Mutations in a minibinder modelled against the terminase small subunit

A helical glycine, with no side chain to cover the backbone, lay in the middle of the target site on the terminase small subunit, among charged and nonpolar neighbours. The binder was a 68-residue helical miniprotein. All structures and effects described here came from a structural model and, though plausible, remain unverified predictions.

Target sequence: MSNKEREIAGLEHRIEAAKGAIAHAEDVRKLLGNKLFRDVILQKFCVEHCARYVQESGDPLLSAENRADALNMAQAAGHLRRWLDLAIRMGESEAGLLPSIQEELDTVRAEPEDDEE

Starting binder sequence: GPLTKREALREIQRIFFRNGLYEEYDRFHFRVVYLGEPFESVLAFLRRVFGDSDDFRRAAAYLRAYFA

Modelled complex:
């Protein structure tokens, strides 16, 4: 393949990856609008159980291993919230970039073929 | 004129794509743009992908410009 052909394939791949990130963000938005997800994951796990796990992480009646596991469970709530927020932010950013990526692809398609050495 | 962050990423993108490294670019881009990984971590990734090559040296130079 020529350099031009490789760049075109790469930009086409980049566009499909952007569309994937946009679609993934829409799926996350649907989850965030779902009552069961909000009640069970966002409220129960991320707020209520998270607080209980923090308390357990300092409980002298638990083993050191169980206290460490409790802390890990509490931190998982934070990681989940961050991961969901990141997915939304990435989808929004990729959606904003998509016209410029398409323009770059059009520009490369219009360029003369490079010397093939 | 001076190289912007966007121009630096574009040049790195071209290096990846001319090598047929499309999914590798996706991972690079995600780590730099969305995870905000520091220069040394991303540089190590470039070294793993390109080895000690001319492509590595060129990509590393553009990465330095991106972080400048």
């Amino acid at each position: 393949m020529s350099n031009k052909e490789r760049e075109i394939a790469g930009l086409e791949h980049r566009i499909e990856a952007a569309k994937g990130a946009i679609a993934h963000a829409e799926d996350v938005r649907k989850l965030l609008g779902n009552k069961l997800f909000r009640d069970v994951i966002l409220q129960k796990f991320c707020v209520e159980h998270c607080a209980r796990y923090v308390q357990e992480s300092g409980d002298p009646l638990l083993s050191a291993e169980n206290r460490a596991d409790a802390l890990n469970m509490a931190q998982a709530a934070g990681h989940l919230r961050r991961w969901l927020d990141l997915a939304i932010r990435m989808g929004e950013s990729e959606a904003g970039l998509l016209p410029s990526i398409q323009e770059e692809l059009d520009t490369v398609r219009a360029e003369p073929e490079d010397d093939e050495e | 004129g001076p190289l912007t962050k966007r121009e630096a990423l574009r040049e790195i993108q071209r290096i990846f794509f001319r090598n047929g490294l499309y999914e590798e670019y996706d991972r690079f881009h995600f780590r730099v743009v969305y995870l905000g990984e520091p220069f040394e971590s991303v540089l190590a990734f470039l070294r793993r992908v390109f080895g000690d090559s001319d492509d590595f040296r060129r990509a590393a130079a553009y990465l330095r410009a991106y972080f400048a």

The binder's first helix faced target Asn3, Glu7, Gly10, Leu11 and Glu104. Its second ran from target Arg6 and His13 to Leu86, Met90, Ser93 and Glu94. Each step mutated the reference, meaning the best design so far, and was compared with it. All mutations refer to the binder.

Step 1 introduced R6S+F17Q in the first helix. Binder Arg6 had grazed target Leu97 and Ser100, while Phe17 lay against target Gly10 and Leu11. Predicted affinity fell sharply, and the model could not place the variant reliably. Losing the ring over the glycine may have contributed, but the two mutations could not be separated.

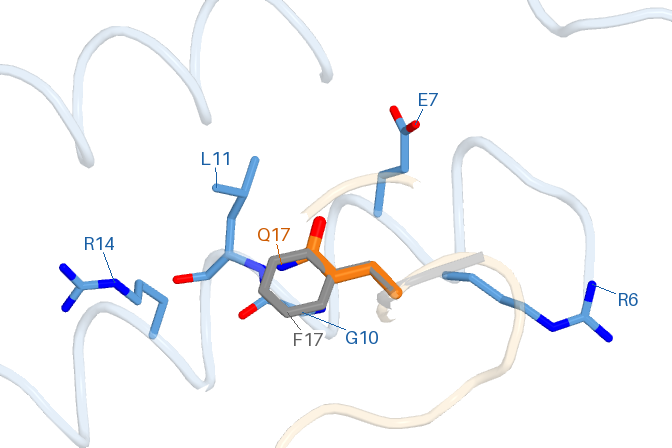
F17Q, overlaid on the earlier design's pose, with the old side chain in gray, the new one in orange and target Glu7, Gly10 and Leu11 in blue. Throughout, dashed lines are the polar contacts of just the one model drawn; some don't hold up in repeat predictions, and the text doesn't count them.

Step 2 made H29R+S41A. Binder His29, in the second helix, had only brushed target Arg14 and Glu94, and Ser41, in the third, had no lasting target contact. Predicted affinity rose, and the variant became the reference. Arg29 formed a salt bridge with target Glu94 and rested against target Arg14 despite their like charges. These contacts were the likelier cause, since Ala41 made none, though neither mutation was tested alone.

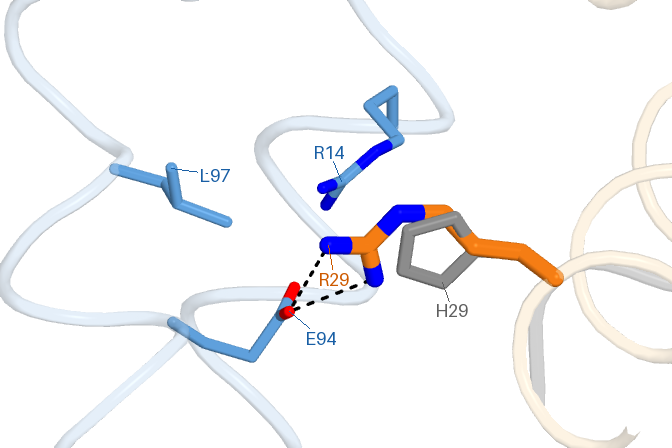
H29R beside target Arg14, Glu94 and Leu97.

In step 3, Y22R replaced a second-helix tyrosine that covered target Ala9, Gly10 and His13 and hydrogen-bonded to the backbone of target Arg6. The result was a much poorer predicted binder. Arg22 touched the same three residues but lost the hydrogen bond, suggesting that this spot suited a rigid ring with a hydroxyl better than a flexible, charged chain.

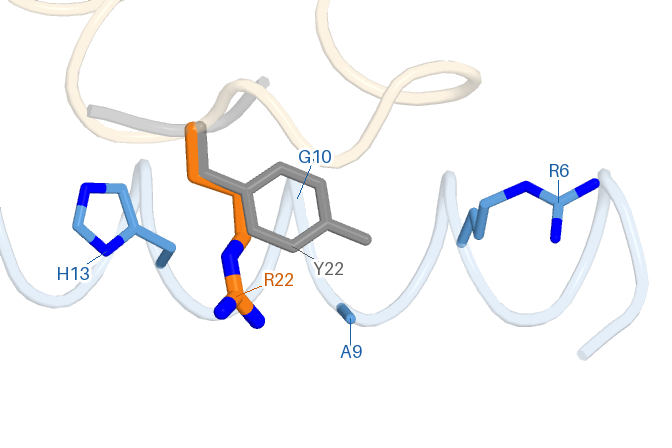
Y22R with target Arg6, Ala9, Gly10 and His13.

Step 4, A60V, enlarged a fourth-helix residue that had no persistent contact with the target. Predicted affinity was essentially unchanged, and the reference was kept. Val60 also stayed clear of the interface, which probably explained the indifference.

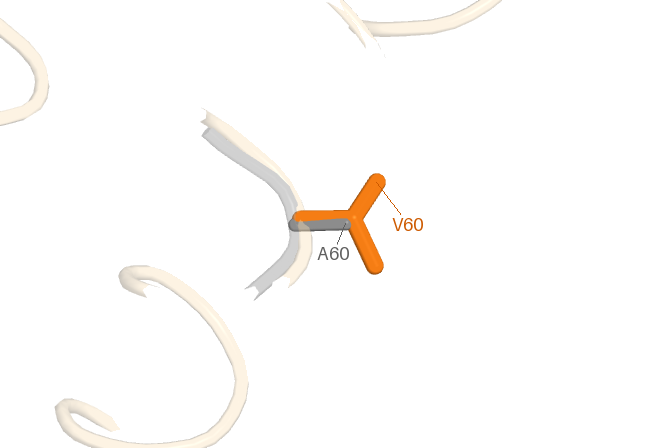
A60V, with no target residue close enough to draw.

Step 5 applied L43A to the third helix, where binder Leu43 did not engage the target. The variant was a comparable predicted binder and was not adopted. Ala43 made no contact either, and the model apparently tolerated the smaller side chain.

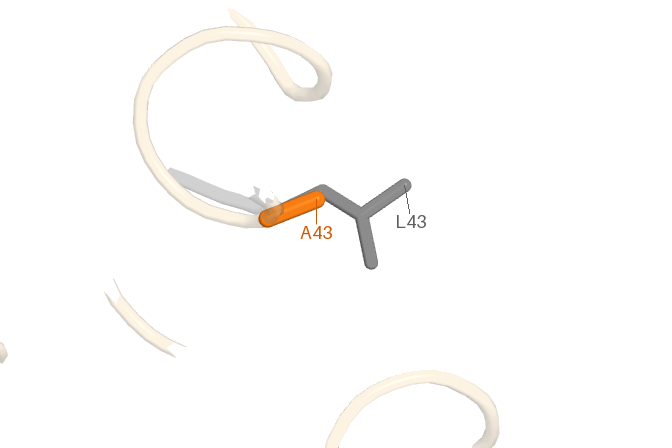
L43A, with no target residue within drawing range.

Step 6 combined Y22L+D26Y. Binder Tyr22 had spanned target Arg6 to His13, and Asp26, one turn along, had hydrogen-bonded to that histidine. Predicted affinity fell steeply, and no dependable pose emerged. Leucine could not supply the tyrosine's hydrogen bond, in keeping with step 3, and the bulk of Tyr26 may have added to the loss.

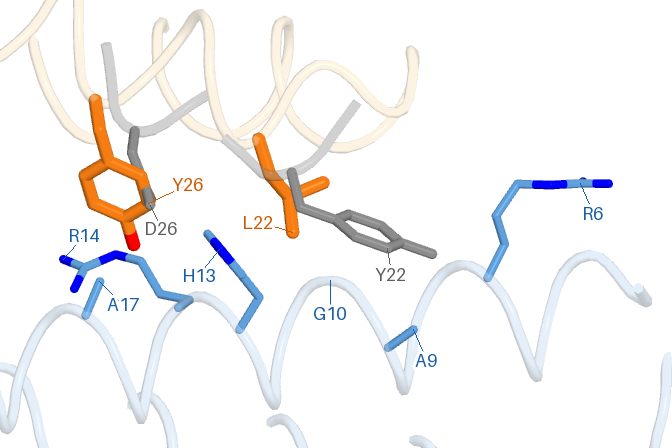
Y22L+D26Y near target Arg6, Gly10, His13 and Ala17.

In step 7, R6Y+L35Y changed two peripheral residues: binder Arg6 had skimmed target Ser100, and Leu35 had skimmed target Leu86. This gave a poorer predicted binder. Tyr6 found no steady partner, whereas Tyr35 leaned on target Arg82 and made a backbone hydrogen bond with it. Binder Phe30 no longer lay against target Leu86, so the new contact may have come at the expense of nonpolar packing.

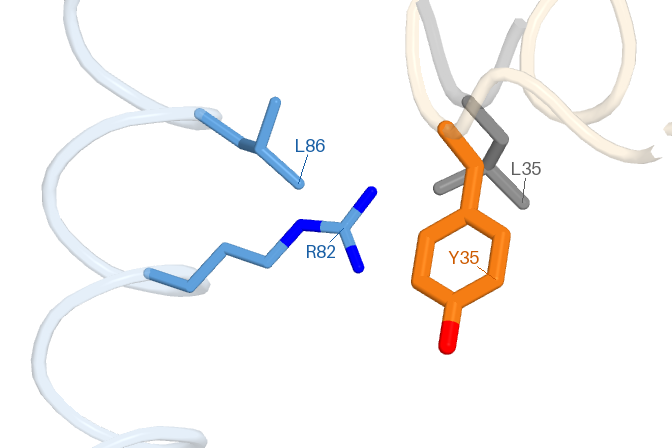
L35Y with target Arg82 and Leu86.

Step 8 tested Q13E+F17Q. Binder Gln13 had hydrogen-bonded to target Glu104, and Phe17 had covered target Gly10 and Leu11. Predicted affinity stayed about level, and the reference stood. Glu13 made glancing contact with target Leu11 and Arg14, Gln17 settled against target Glu7 and Gly10, and binder Arg10 gained a salt bridge to target Glu7. That bridge may have offset the losses. Glutamine at position 17 was thus tolerable in this setting, so it need not have caused the result of step 1 by itself.

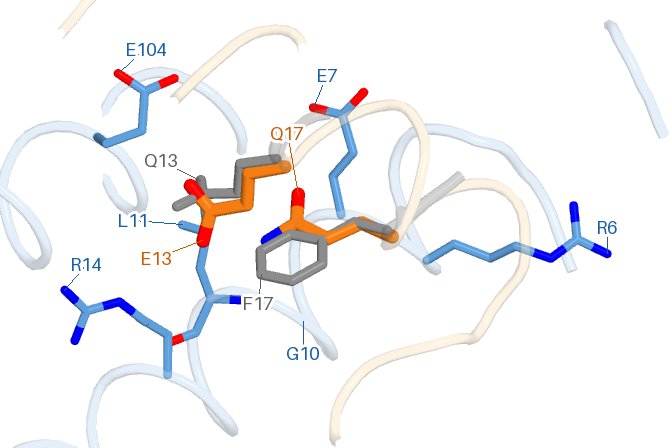
Q13E+F17Q among target Glu7, Gly10, Leu11, Arg14 and Glu104.

Step 9 was V32L, at a second-helix position with no sustained target contact. The variant was a better predicted binder and became the reference. Leu32 did not engage the target either, so the contacts left the gain unexplained. Leucine favours helices more than valine does and may have steadied this one.

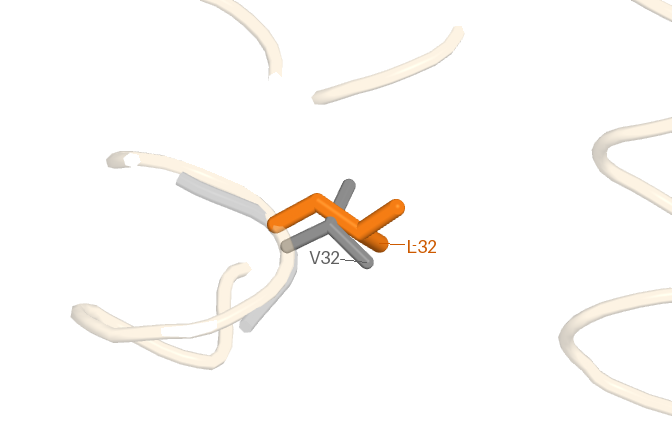
V32L, with no target residue near enough to show.

Step 10 brought E23R+F30W into the second helix. Binder Glu23 had lightly touched target His13, and Phe30 had rested on target Leu86 and Met90. Predicted affinity fell. Both replacements kept those contacts, but binder Arg10 lost a salt bridge that it made with target Glu104 in the reference. The larger ring or the charge reversal may have shifted the binder.

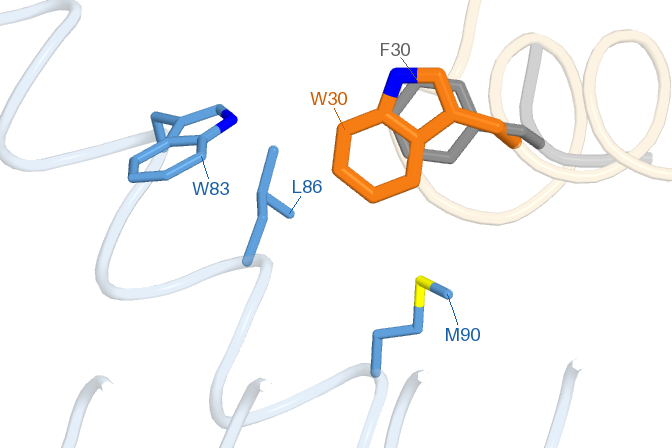
F30W against target Trp83, Leu86 and Met90.

Step 11 repeated L43A on the reference now carrying Leu32, with Leu43 still out of contact with the target. Once again predicted affinity hardly moved, and the mutation was left out. Ala43 likewise remained off the interface.

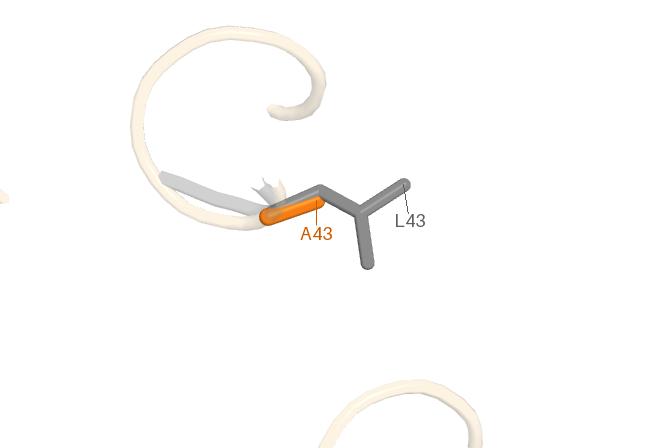
L43A, with no target residue in drawing distance.

In step 12, R10T+F30Q replaced the binder arginine paired with target Glu104 and the ring lying on target Leu86 and Met90. A poorer predicted binder resulted. Thr10 scarcely reached Glu104, and Gln30 retained only Met90. Either the lost charge pair or a polar amide on a nonpolar patch could have been responsible.

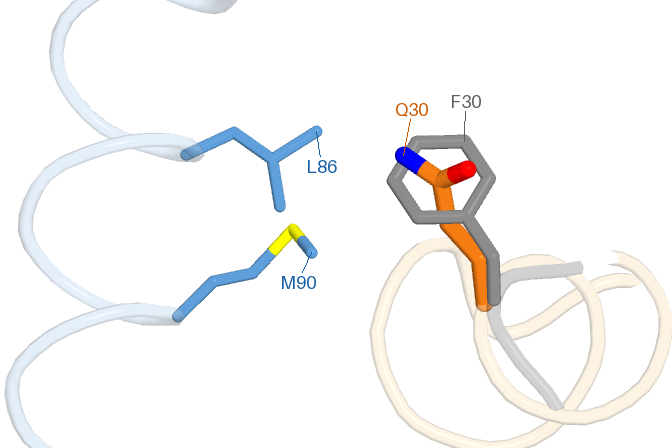
F30Q beside target Leu86 and Met90.

Step 13 made R10Q+R29K. Binder Arg10 had formed a salt bridge with target Glu104, while Arg29 had paired with target Glu94 and lain against target Arg14. Predicted affinity fell markedly. Gln10 merely brushed Glu104. Lys29 kept the salt bridge and stayed near the positive charge of target Arg14, but no longer packed against it, perhaps for lack of a flat guanidinium group. A new hydrogen bond from binder Gln13 to target Arg14 evidently did not compensate.

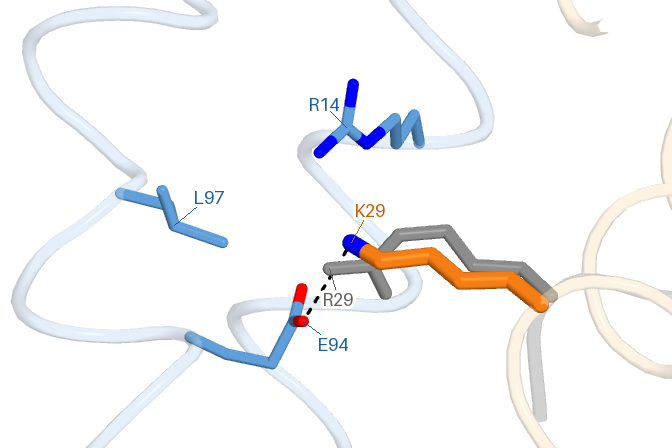
R29K with target Arg14, Glu94 and Leu97.

Step 14, F17I, exchanged the ring that by then covered target Glu7, Gly10 and Leu11. The variant was a far poorer predicted binder, for which the model found no convincing arrangement. Hydrophobicity alone was apparently insufficient. Isoleucine branches close to the backbone and may have fitted this shallow surface less well than phenylalanine or the slender glutamine of step 8.

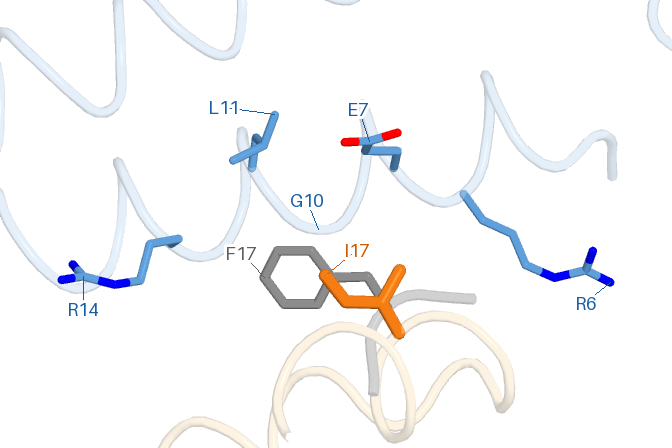
F17I facing target Glu7, Gly10 and Leu11.

Step 15 introduced Y34K. Binder Tyr34 had packed against target Met90, Ser93 and Glu94 and hydrogen-bonded to the latter two. Predicted affinity fell heavily, and the variant's position on the target was uncertain. Although lysine could in principle have paired with Glu94, it probably could not replace the ring and hydroxyl together.

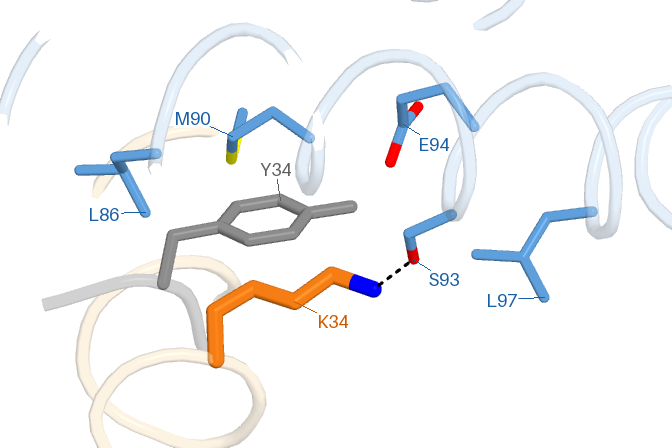
Y34K near target Met90, Ser93 and Glu94.

Step 16 paired Q13R+R29Q. Binder Gln13 had hydrogen-bonded to target Glu104, and Arg29 had engaged target Arg14 and Glu94. This was a much poorer predicted binder. Arg13 gained a salt bridge with Glu104, but Gln29 only grazed its two former partners. The result was consistent with a preference for arginine at position 29, although Arg13 may also have crowded the like-charged binder Arg10.

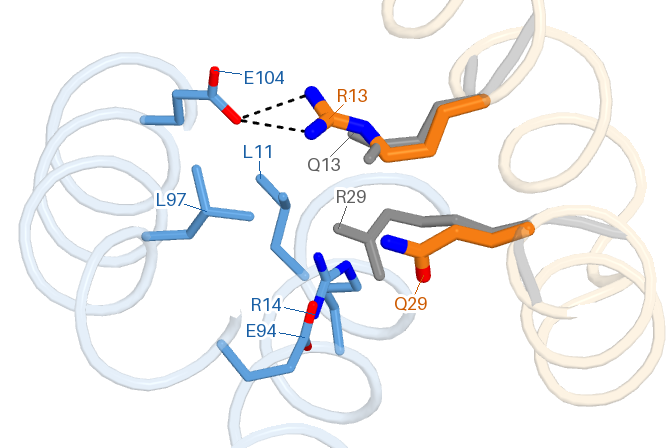
Q13R+R29Q with target Arg14, Glu94 and Glu104.

In step 17, F17L+R18Y altered adjacent first-helix residues. Binder Phe17 had covered target Glu7, Gly10 and Leu11, while Arg18 had lain against target Asn3 and Glu7, forming a salt bridge with the glutamate. Predicted affinity fell by a wide margin. Both replacements packed against the same partners, Tyr18 added a backbone hydrogen bond with target Arg6, and binder Gln13 bonded to target Arg14. The missing salt bridge, a poorer fit of leucine, or both may have outweighed those additions.

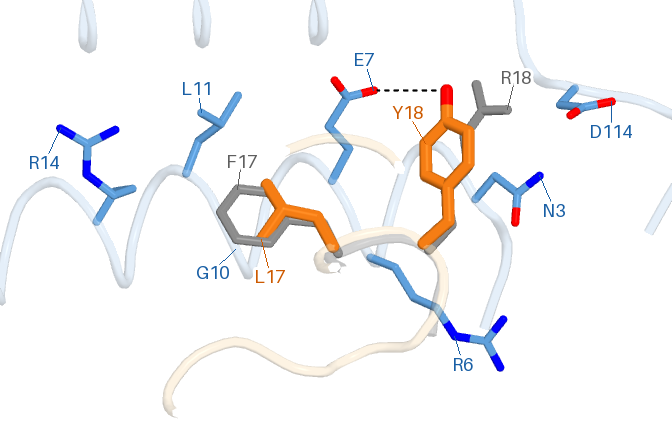
F17L+R18Y among target Asn3, Arg6, Glu7, Gly10 and Leu11.

Step 18 applied R14T+Y34L. Binder Arg14 had formed a salt bridge with target Glu7, and Tyr34 had engaged target Met90, Ser93 and Glu94. The pair made a substantially poorer predicted binder. Thr14 hardly reached Glu7. Leu34 lay against target Arg89 and Met90, with a backbone hydrogen bond to Arg89, and binder Leu35 took over target Leu86 from Phe30. The second helix seemed to have slipped without the tyrosine's hydrogen bonds, though the lost charge pair could also have contributed.

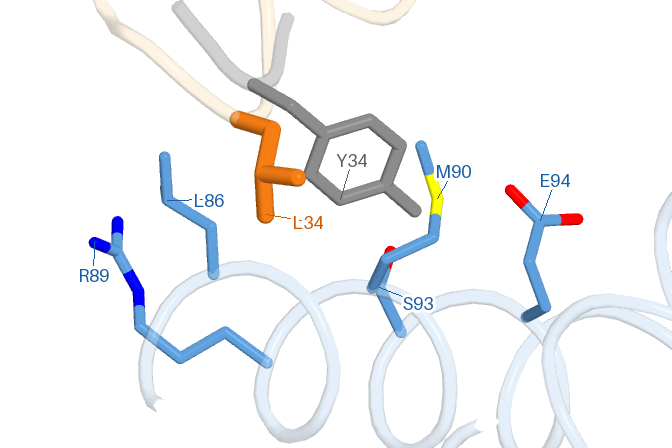
Y34L with target Arg89, Met90, Ser93 and Glu94.

Step 19 made R14Q+Y25F, changing the binder arginine paired with target Glu7 and a second-helix tyrosine that just touched target Arg14. Predicted affinity fell. Phe25 packed against target Arg14, but Gln14 kept only slight contact with Glu7, and binder Arg18 lost its packing on that glutamate. As in step 18, weaker contact with Glu7 was a plausible cause.

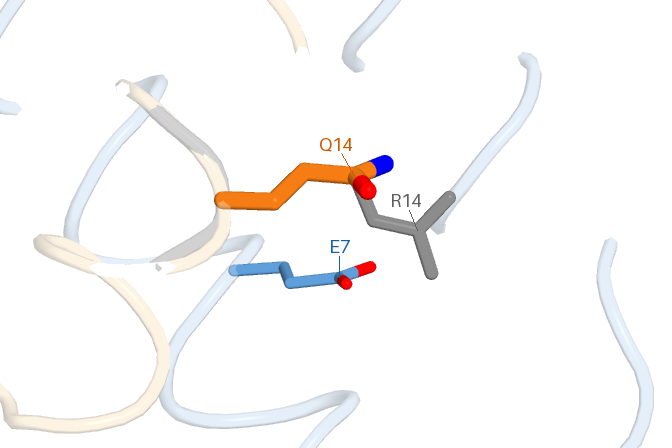
R14Q beside target Glu7.

The best design was the reference from step 9, carrying H29R+V32L+S41A. It was a far better predicted binder than the starting design, and its interface was modelled with confidence.

Final binder sequence: GPLTKREALREIQRIFFRNGLYEEYDRFRFRLVYLGEPFEAVLAFLRRVFGDSDDFRRAAAYLRAYFA

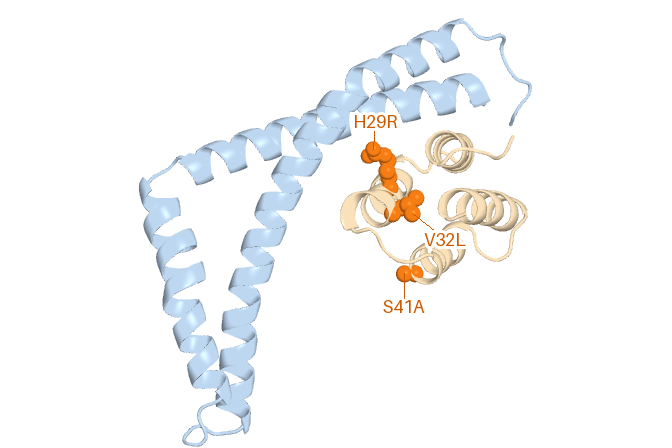
The final complex, with the target in pale blue, the binder in pale orange and side chains that differ from the start as orange spheres.

Overall, the predictions favoured aromatic side chains on the target's shallow and nonpolar surfaces, and arginines opposite its glutamates. The clearest evidence came from single mutations of binder Tyr22, over target Ala9, Gly10 and His13; Tyr34, at target Met90, Ser93 and Glu94; and Phe17, over target Gly10 and Leu11. Both tyrosines supplied hydrogen bonds as well as packing, while position 17 accepted glutamine in one combination.

Paired mutations gave less direct support to binder Phe30 on target Leu86 and Met90, Arg14 and Arg18 at target Glu7, Arg10 at target Glu104, and Arg29 between target Arg14 and Glu94. Binder Gln13 and Asp26 added hydrogen bonds to target Glu104 and His13, though the former could be replaced in one setting. Away from the interface, leucine was favoured over valine at position 32. The predictions argued against exchanging the interface rings for aliphatic or basic residues, shortening or neutralizing the arginines, and adding edge contacts at the cost of existing ones.